Refining a minibinder against a cyclophilin TM1367-like protein

The starting design is a helical minibinder of 65 residues that rests its first and third helices against a cyclophilin TM1367-like domain-containing protein from Chloroflexota. All structures and binding outcomes here are computer predictions, not measurements.

Target sequence: MSDKKIVIQTGDITLNAILFDTSTANKIFNQLPITSLGNRWGDEIYFSIDISDELKDESTDLFNVGDLAFWPPGNAFCIFWGPTPASEKDEIRAASPANLIGQIIDNPLELSSISSGEEIIIKVSE

Starting binder: MRSIAERLFIALMQLFFENFDDLSDEEIEAYIEHLEEILEEGDEDDREFFRHFVEDKWEERKKRR

Predicted complex (target, then binder):
Amino acid sequence: MSDKKIVIQTGDITLNAILFDTSTANKIFNQLPITSLGNRWGDEIYFSIDISDELKDESTDLFNVGDLAFWPPGNAFCIFWGPTPASEKDEIRAASPANLIGQIIDNPLELSSISSGEEIIIKVSE
Amino acid sequence: MRSIAERLFIALMQLFFENFDDLSDEEIEAYIEHLEEILEEGDEDDREFFRHFVEDKWEERKKRR
């Protein structure tokens, strides 16, 4: 099953990414495009989406640079690129377990200058 | 290094989410009150995280009644 290609846009930044073939990721893909205002939390940006789901087998509270996740407690699309307030040392840790849904292909550290309130657009790559 | 207040915020948030379905309305209100106190002088990003997720989850529960 091939991964689904998406684009993440905010300000002048455009990042190619993929959504994996998971039930949560497929629900999200079917709702694209999504536009929302991002909320910064350490080296994470998040926003709530109009999808609910439960924790799945792909859930974890530790992530890698550029991981995309869905956090069920807040119905949130999460983008990680570094430590959060929940992290110890240099780990990338969500507030609690979240479903891994995808990965940024380009350089996710371009997001390091993003601020809360920036518009974020997630759309199908064409 | 994180402040003591931020460490308490993270710990209480984790317990809140882990136990939410088992908490009574009174216990949820107590969590919210304590989190609000901790956040009164806290980091703006932590306050927004609290408002965005804790308050919304409590409002959803109240509406189902």

From the binder's third helix, Phe49, His52 and Phe53 cover a largely aromatic target surface formed by Trp41, Tyr46 and Trp71, while Asp46 hydrogen bonds to that Trp41. From the first helix, Ile10 lies against target Trp41, Pro85 and Ala86, Gln14 bonds to the backbone of target Ala95, and Phe17 meets target Trp71 and Pro73. This design is the initial reference, the best so far, on which the next is built.

The predicted affinity conferred by Arg2 to Lys with His52 to Phe exceeds that of the reference. Lys2 keeps arginine's hold on target Pro85 and adds a hydrogen bond to the Ser87 backbone. His52 touched target Tyr46 and bonded to Ser48, whereas Phe52 gives up the bond and packs across Tyr46, Phe47, Ser48, Trp71, Gly74 and Ala76. A nonpolar ring plausibly suits this patch, though the substitutions share the credit. Both carry forward.

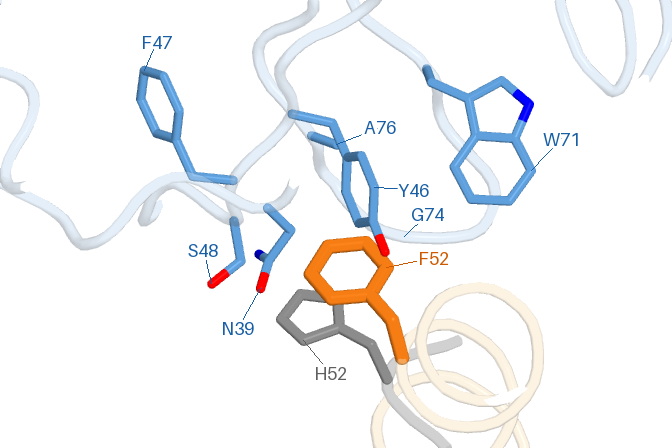
His52 to Phe near target Tyr46, Ser48 and Trp71, with the old side chain gray, the new one orange and target residues blue. Dashes in these pictures mark polar contacts in a single prediction; the text counts only contacts that most of the models share.

Introduced together, Asp45 to Met and Phe52 to Gln are a large setback for predicted binding. No reliable bound arrangement emerges. Asp45 only grazed target Arg40, Trp41 and Ser116, so replacing the well-packed Phe52 with a polar amide is the likelier cause.

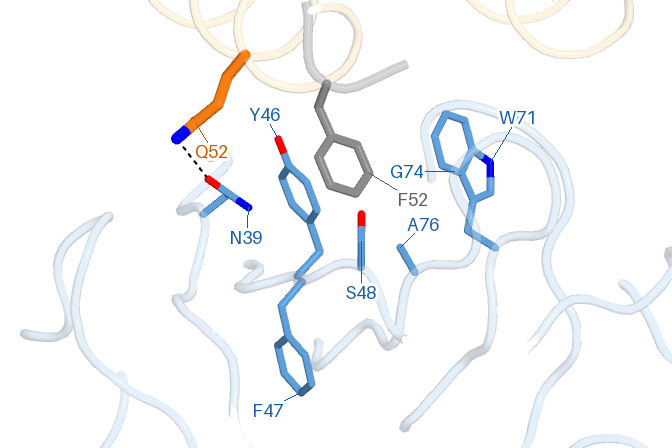
Phe52 to Gln beside target Tyr46, Phe47 and Trp71.

With Asp46 to Thr in place, modelled binding falls. Threonine still hydrogen bonds to target Trp41, but binder Ile10 loses that tryptophan and binder Asp56 loses target Gly74. A carboxylate may be a better partner for the indole NH than a hydroxyl is.

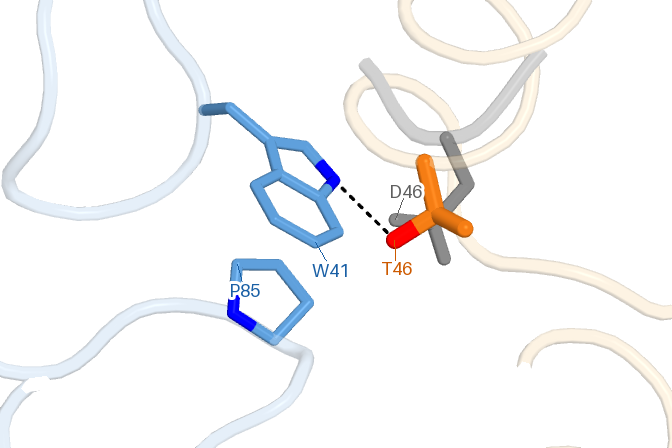
Asp46 to Thr with target Trp41 and Pro85.

The affinity expected from Phe49 to Asn with Glu60 to Tyr trails far behind that of the reference. The binder's placement becomes uncertain. Phe49 sat among target Trp41, Tyr46, Trp71 and Ala95, a hydrophobic site that a small amide would fill poorly. Glu60 merely brushed target Asn75, making it the lesser suspect.

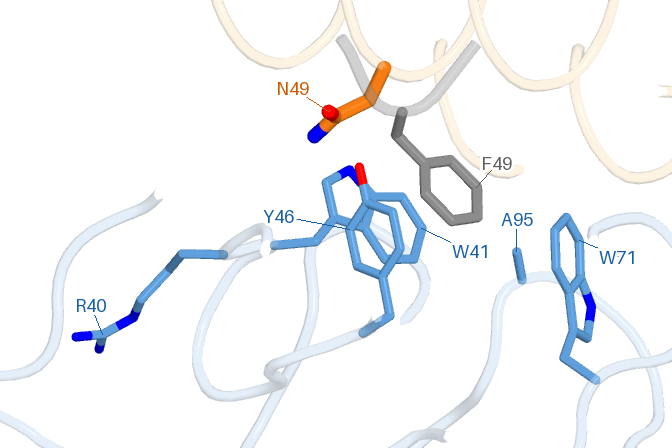
Phe49 to Asn, laid onto the earlier design's pose, with target Trp41, Tyr46 and Trp71.

Asp45 to Gly is a roughly neutral change for computed binding. Aspartate skimmed target Arg40, Trp41 and Ser116, and glycine remains at the fringe of Arg40 and Trp41. The acidic side chain apparently contributes little, despite the nearby positive charge. The reference keeps Asp45.

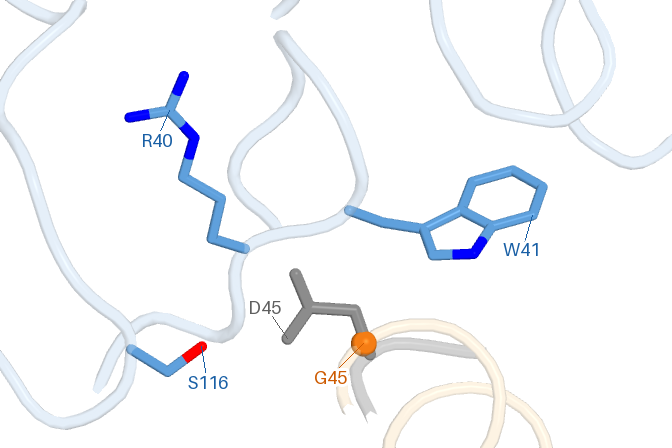
Asp45 to Gly near target Arg40, Trp41 and Ser116.

With Glu48 to Trp, predicted binding stays about level. Both side chains make only glancing contact with target Tyr46. A large ring probably gains nothing where it has no surface to bury against, and Glu48 stays.

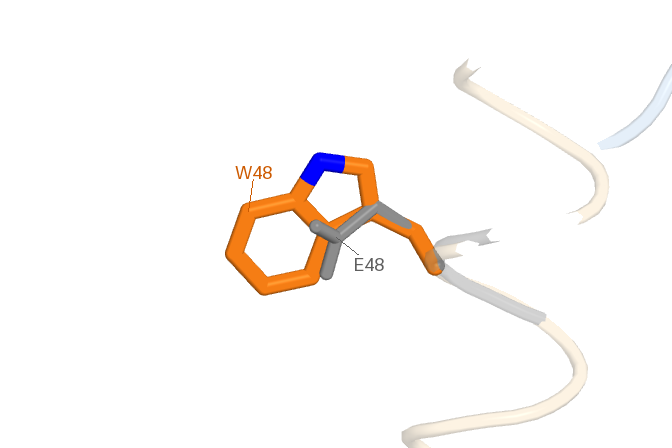
Glu48 to Trp, with no target residue close enough to be drawn.

The modelled affinity with Lys2 to Tyr and Phe49 to Val is far below that of the reference. The binder has no dependable position on the target. Tyrosine removes the flexible amine that bonded to the backbone of target Pro85 and Ser87. Valine is hydrophobic, but likely too short to span the target's aromatic rings as Phe49 did. Either loss could be responsible.

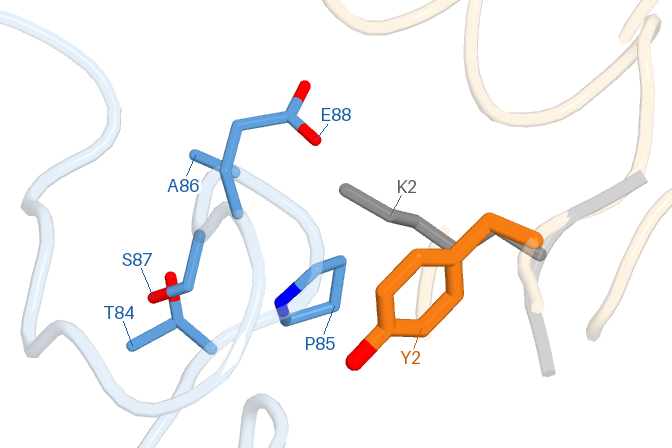
Lys2 to Tyr, laid onto the earlier design's pose, beside target Pro85, Ala86 and Ser87.

Introduced alone, Phe52 to Leu is a setback for expected binding. Of the broad target patch that phenylalanine covered, leucine retains only Tyr46. Binder Phe53 picks up target Tyr46 and Gly74 but lets go of Pro73. Hydrophobicity alone seems insufficient at position 52, where the breadth of a flat ring appears to matter.

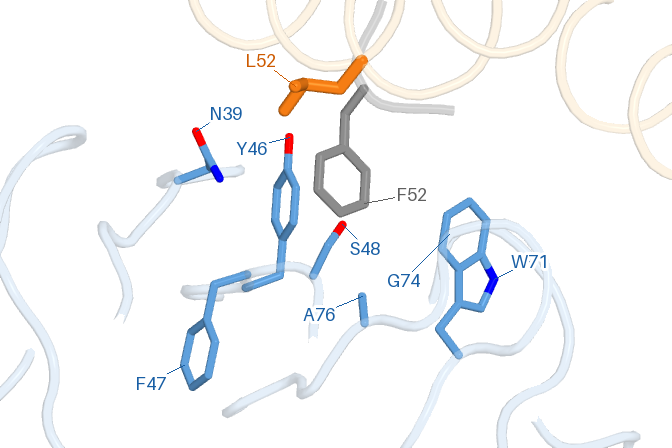
Phe52 to Leu among target Tyr46, Phe47, Trp71 and Ala76.

With Phe17 to Ala and Phe52 to Tyr in place, computed binding drops. Ala17 touches target Pro73 in place of Trp71. Tyr52 makes hydrogen bonds to the backbone of target Ser48 and Gly74, yet no longer packs against Phe47 or Trp71. Both positions thus leave Trp71, and the new bonds may not repay the lost packing. Neither substitution can be singled out.

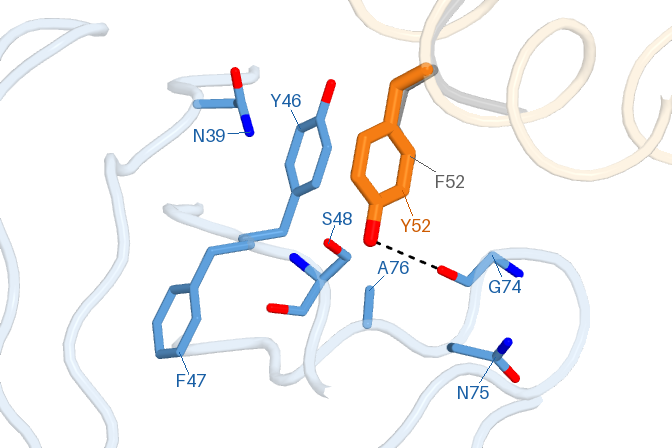
Phe52 to Tyr with target Tyr46, Ser48 and Gly74.

The affinity predicted for Asp56 to His surpasses that of the reference. Aspartate simply rested on target Gly74, while histidine both packs there and hydrogen bonds to its backbone. A ring that can also donate a hydrogen bond seems well matched to this exposed loop. His56 joins the reference.

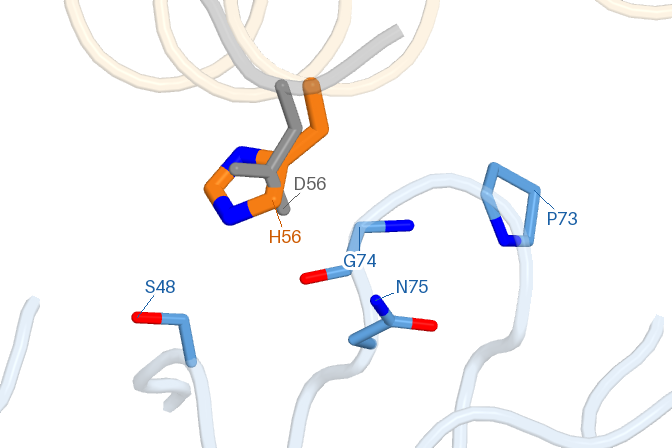
Asp56 to His near target Pro73, Gly74 and Asn75.

Asp46 to Met is a major setback for modelled binding. Methionine abandons the hydrogen bond to target Trp41 and leans on Pro85 instead. Binder His56 moves its bond from target Gly74 to Asn75, and binder Lys57 leaves target Pro73. Since threonine kept the Trp41 bond and cost less, position 46 appears to need a polar partner for the tryptophan.

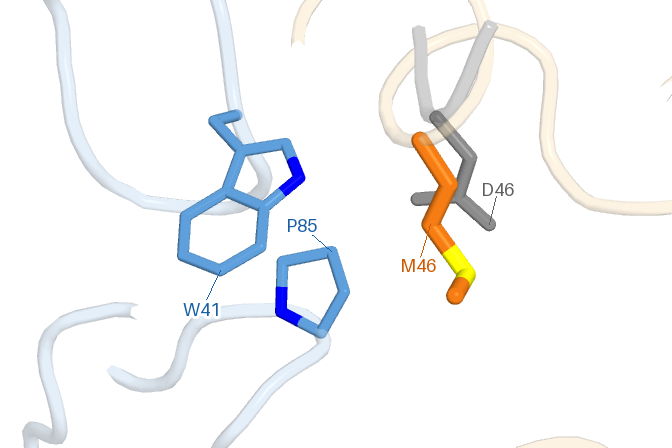
Asp46 to Met with target Trp41 and Pro85.

With Met13 to Leu, expected binding declines. Methionine reached target Trp41, but the shorter, branched leucine makes no consistent contact with the target. Binder His56 also trades its bond to the target Gly74 backbone for one to Ser48. Lost reach is a possible explanation, although the contacts do not settle it.

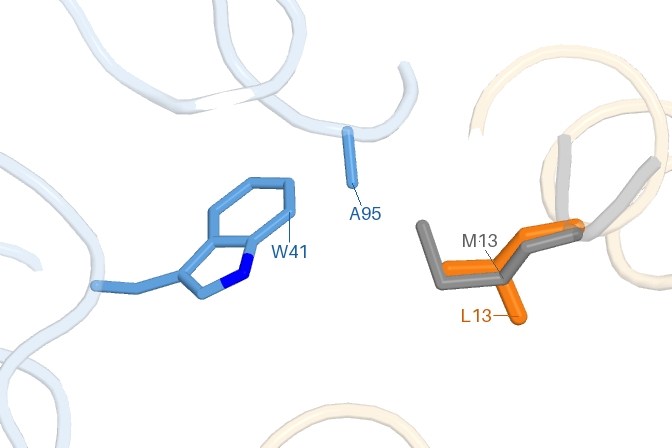
Met13 to Leu near target Trp41 and Ala95.

The computed affinity of Ile10 to Leu with Met13 to Asn falls far short of the reference. No convincing complex is obtained. Ile10 had lain against target Pro85 and Ala86, and Met13 against Trp41. Reshaping one side chain while making its neighbour on the helix polar may undo this hydrophobic face.

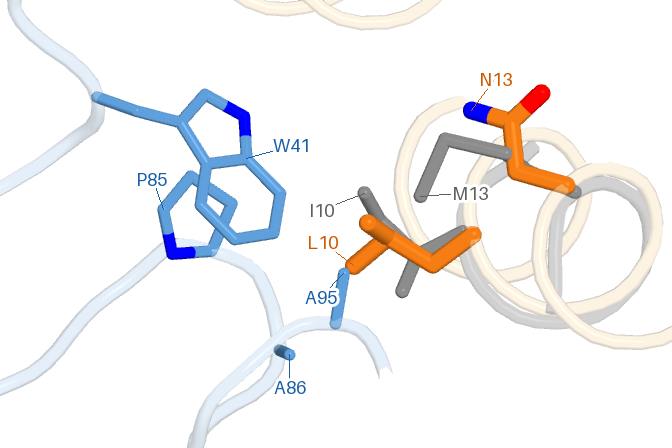
Ile10 to Leu and Met13 to Asn with target Trp41, Pro85, Ala86 and Ala95.

Glu48 to Asn is essentially neutral for predicted binding. Like glutamate and tryptophan, asparagine hardly reaches target Tyr46. Size and charge both seem unimportant at this peripheral position, and the reference is unchanged.

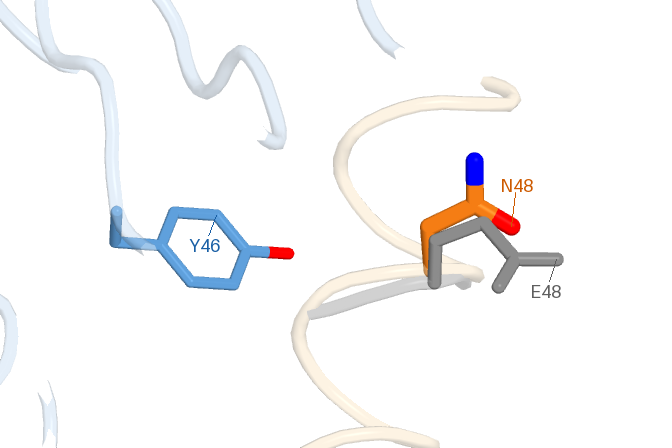
Glu48 to Asn beside target Tyr46.

With Lys2 to Arg and Ile10 to Leu in place, modelled binding falls steeply. Arg2 keeps the backbone bonds to target Pro85 and Ser87 and adds a salt bridge to Glu88, but stops packing on Pro85. Leu10 also leaves Pro85, touching target Trp41 and Ala86, while binder Met13 loses Trp41. Both designs containing Leu10 fare poorly, which suggests that isoleucine's shape matters, though leucine is never tested alone.

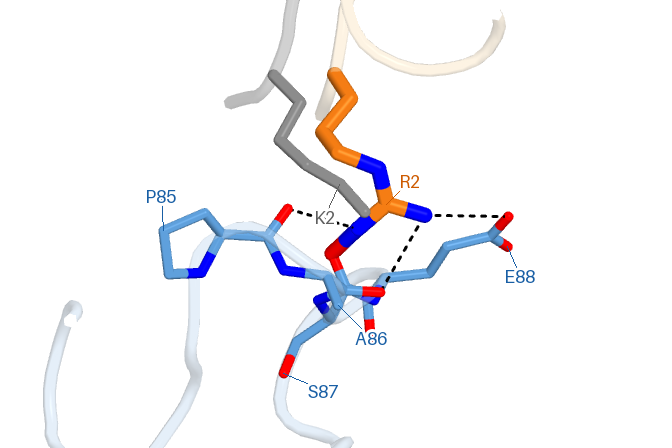
Lys2 to Arg, with the old binder laid onto the new pose, near target Pro85, Ser87 and Glu88.

The affinity expected from Phe17 to Ile exceeds that of the reference. In the reference, Phe17 contacts target Trp71 and Ala95, whereas isoleucine fits against Trp71 and Pro73. Binder His56 gains packing on target Asn75 but loses its Gly74 hydrogen bond, and binder Met13 and Lys57 lose their contacts with target Trp41 and Pro73, respectively. A compact branched side chain may nestle better here, but these mixed changes only partly explain the gain. Ile17 is kept.

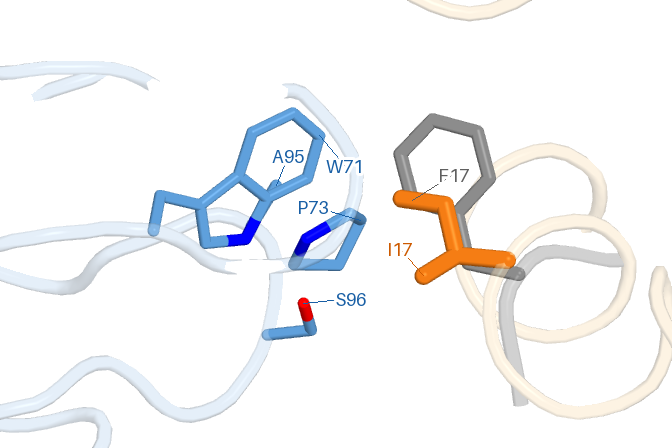
Phe17 to Ile among target Trp71, Pro73 and Ala95.

This design is the best overall, combining Arg2 to Lys, Phe17 to Ile, His52 to Phe and Asp56 to His. Its interface is modelled with confidence, and it is predicted to bind far better than the starting design.

Final binder: MKSIAERLFIALMQLFIENFDDLSDEEIEAYIEHLEEILEEGDEDDREFFRFFVEHKWEERKKRR

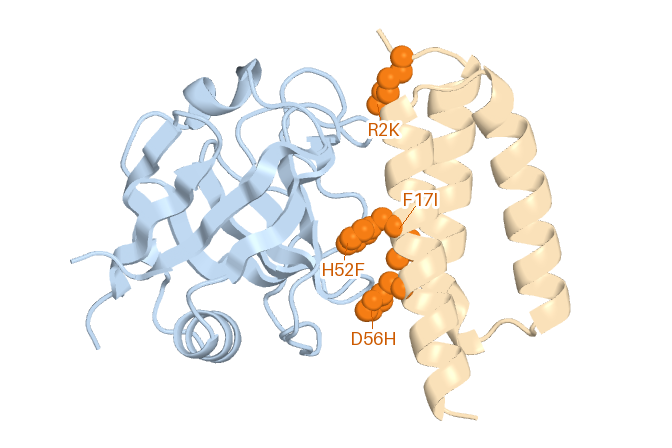
The final complex, with the target pale blue, the binder pale orange and side chains that differ from the start shown as orange spheres.

The predictions favor a binder that covers the target's Trp41, Tyr46 and Trp71 with closely fitting nonpolar side chains. Phenylalanines at binder positions 49, 52 and 53 form the centre, flanked by isoleucines at 10 and 17, and methionine is preferred to leucine at 13. Around them, binder Asp46 hydrogen bonds to target Trp41, Lys2 and Gln14 bond to the backbone of target loops, and His56 lies against target Gly74 and Asn75. Binder positions 45 and 48 appear tolerant.

The predictions argue against smaller or polar side chains at binder positions 49 and 52, against replacing Asp46, and against leucine at 10, although the evidence for 10 and 49 comes only from paired substitutions. They give little reason to accept an extra hydrogen bond or salt bridge at the expense of packing.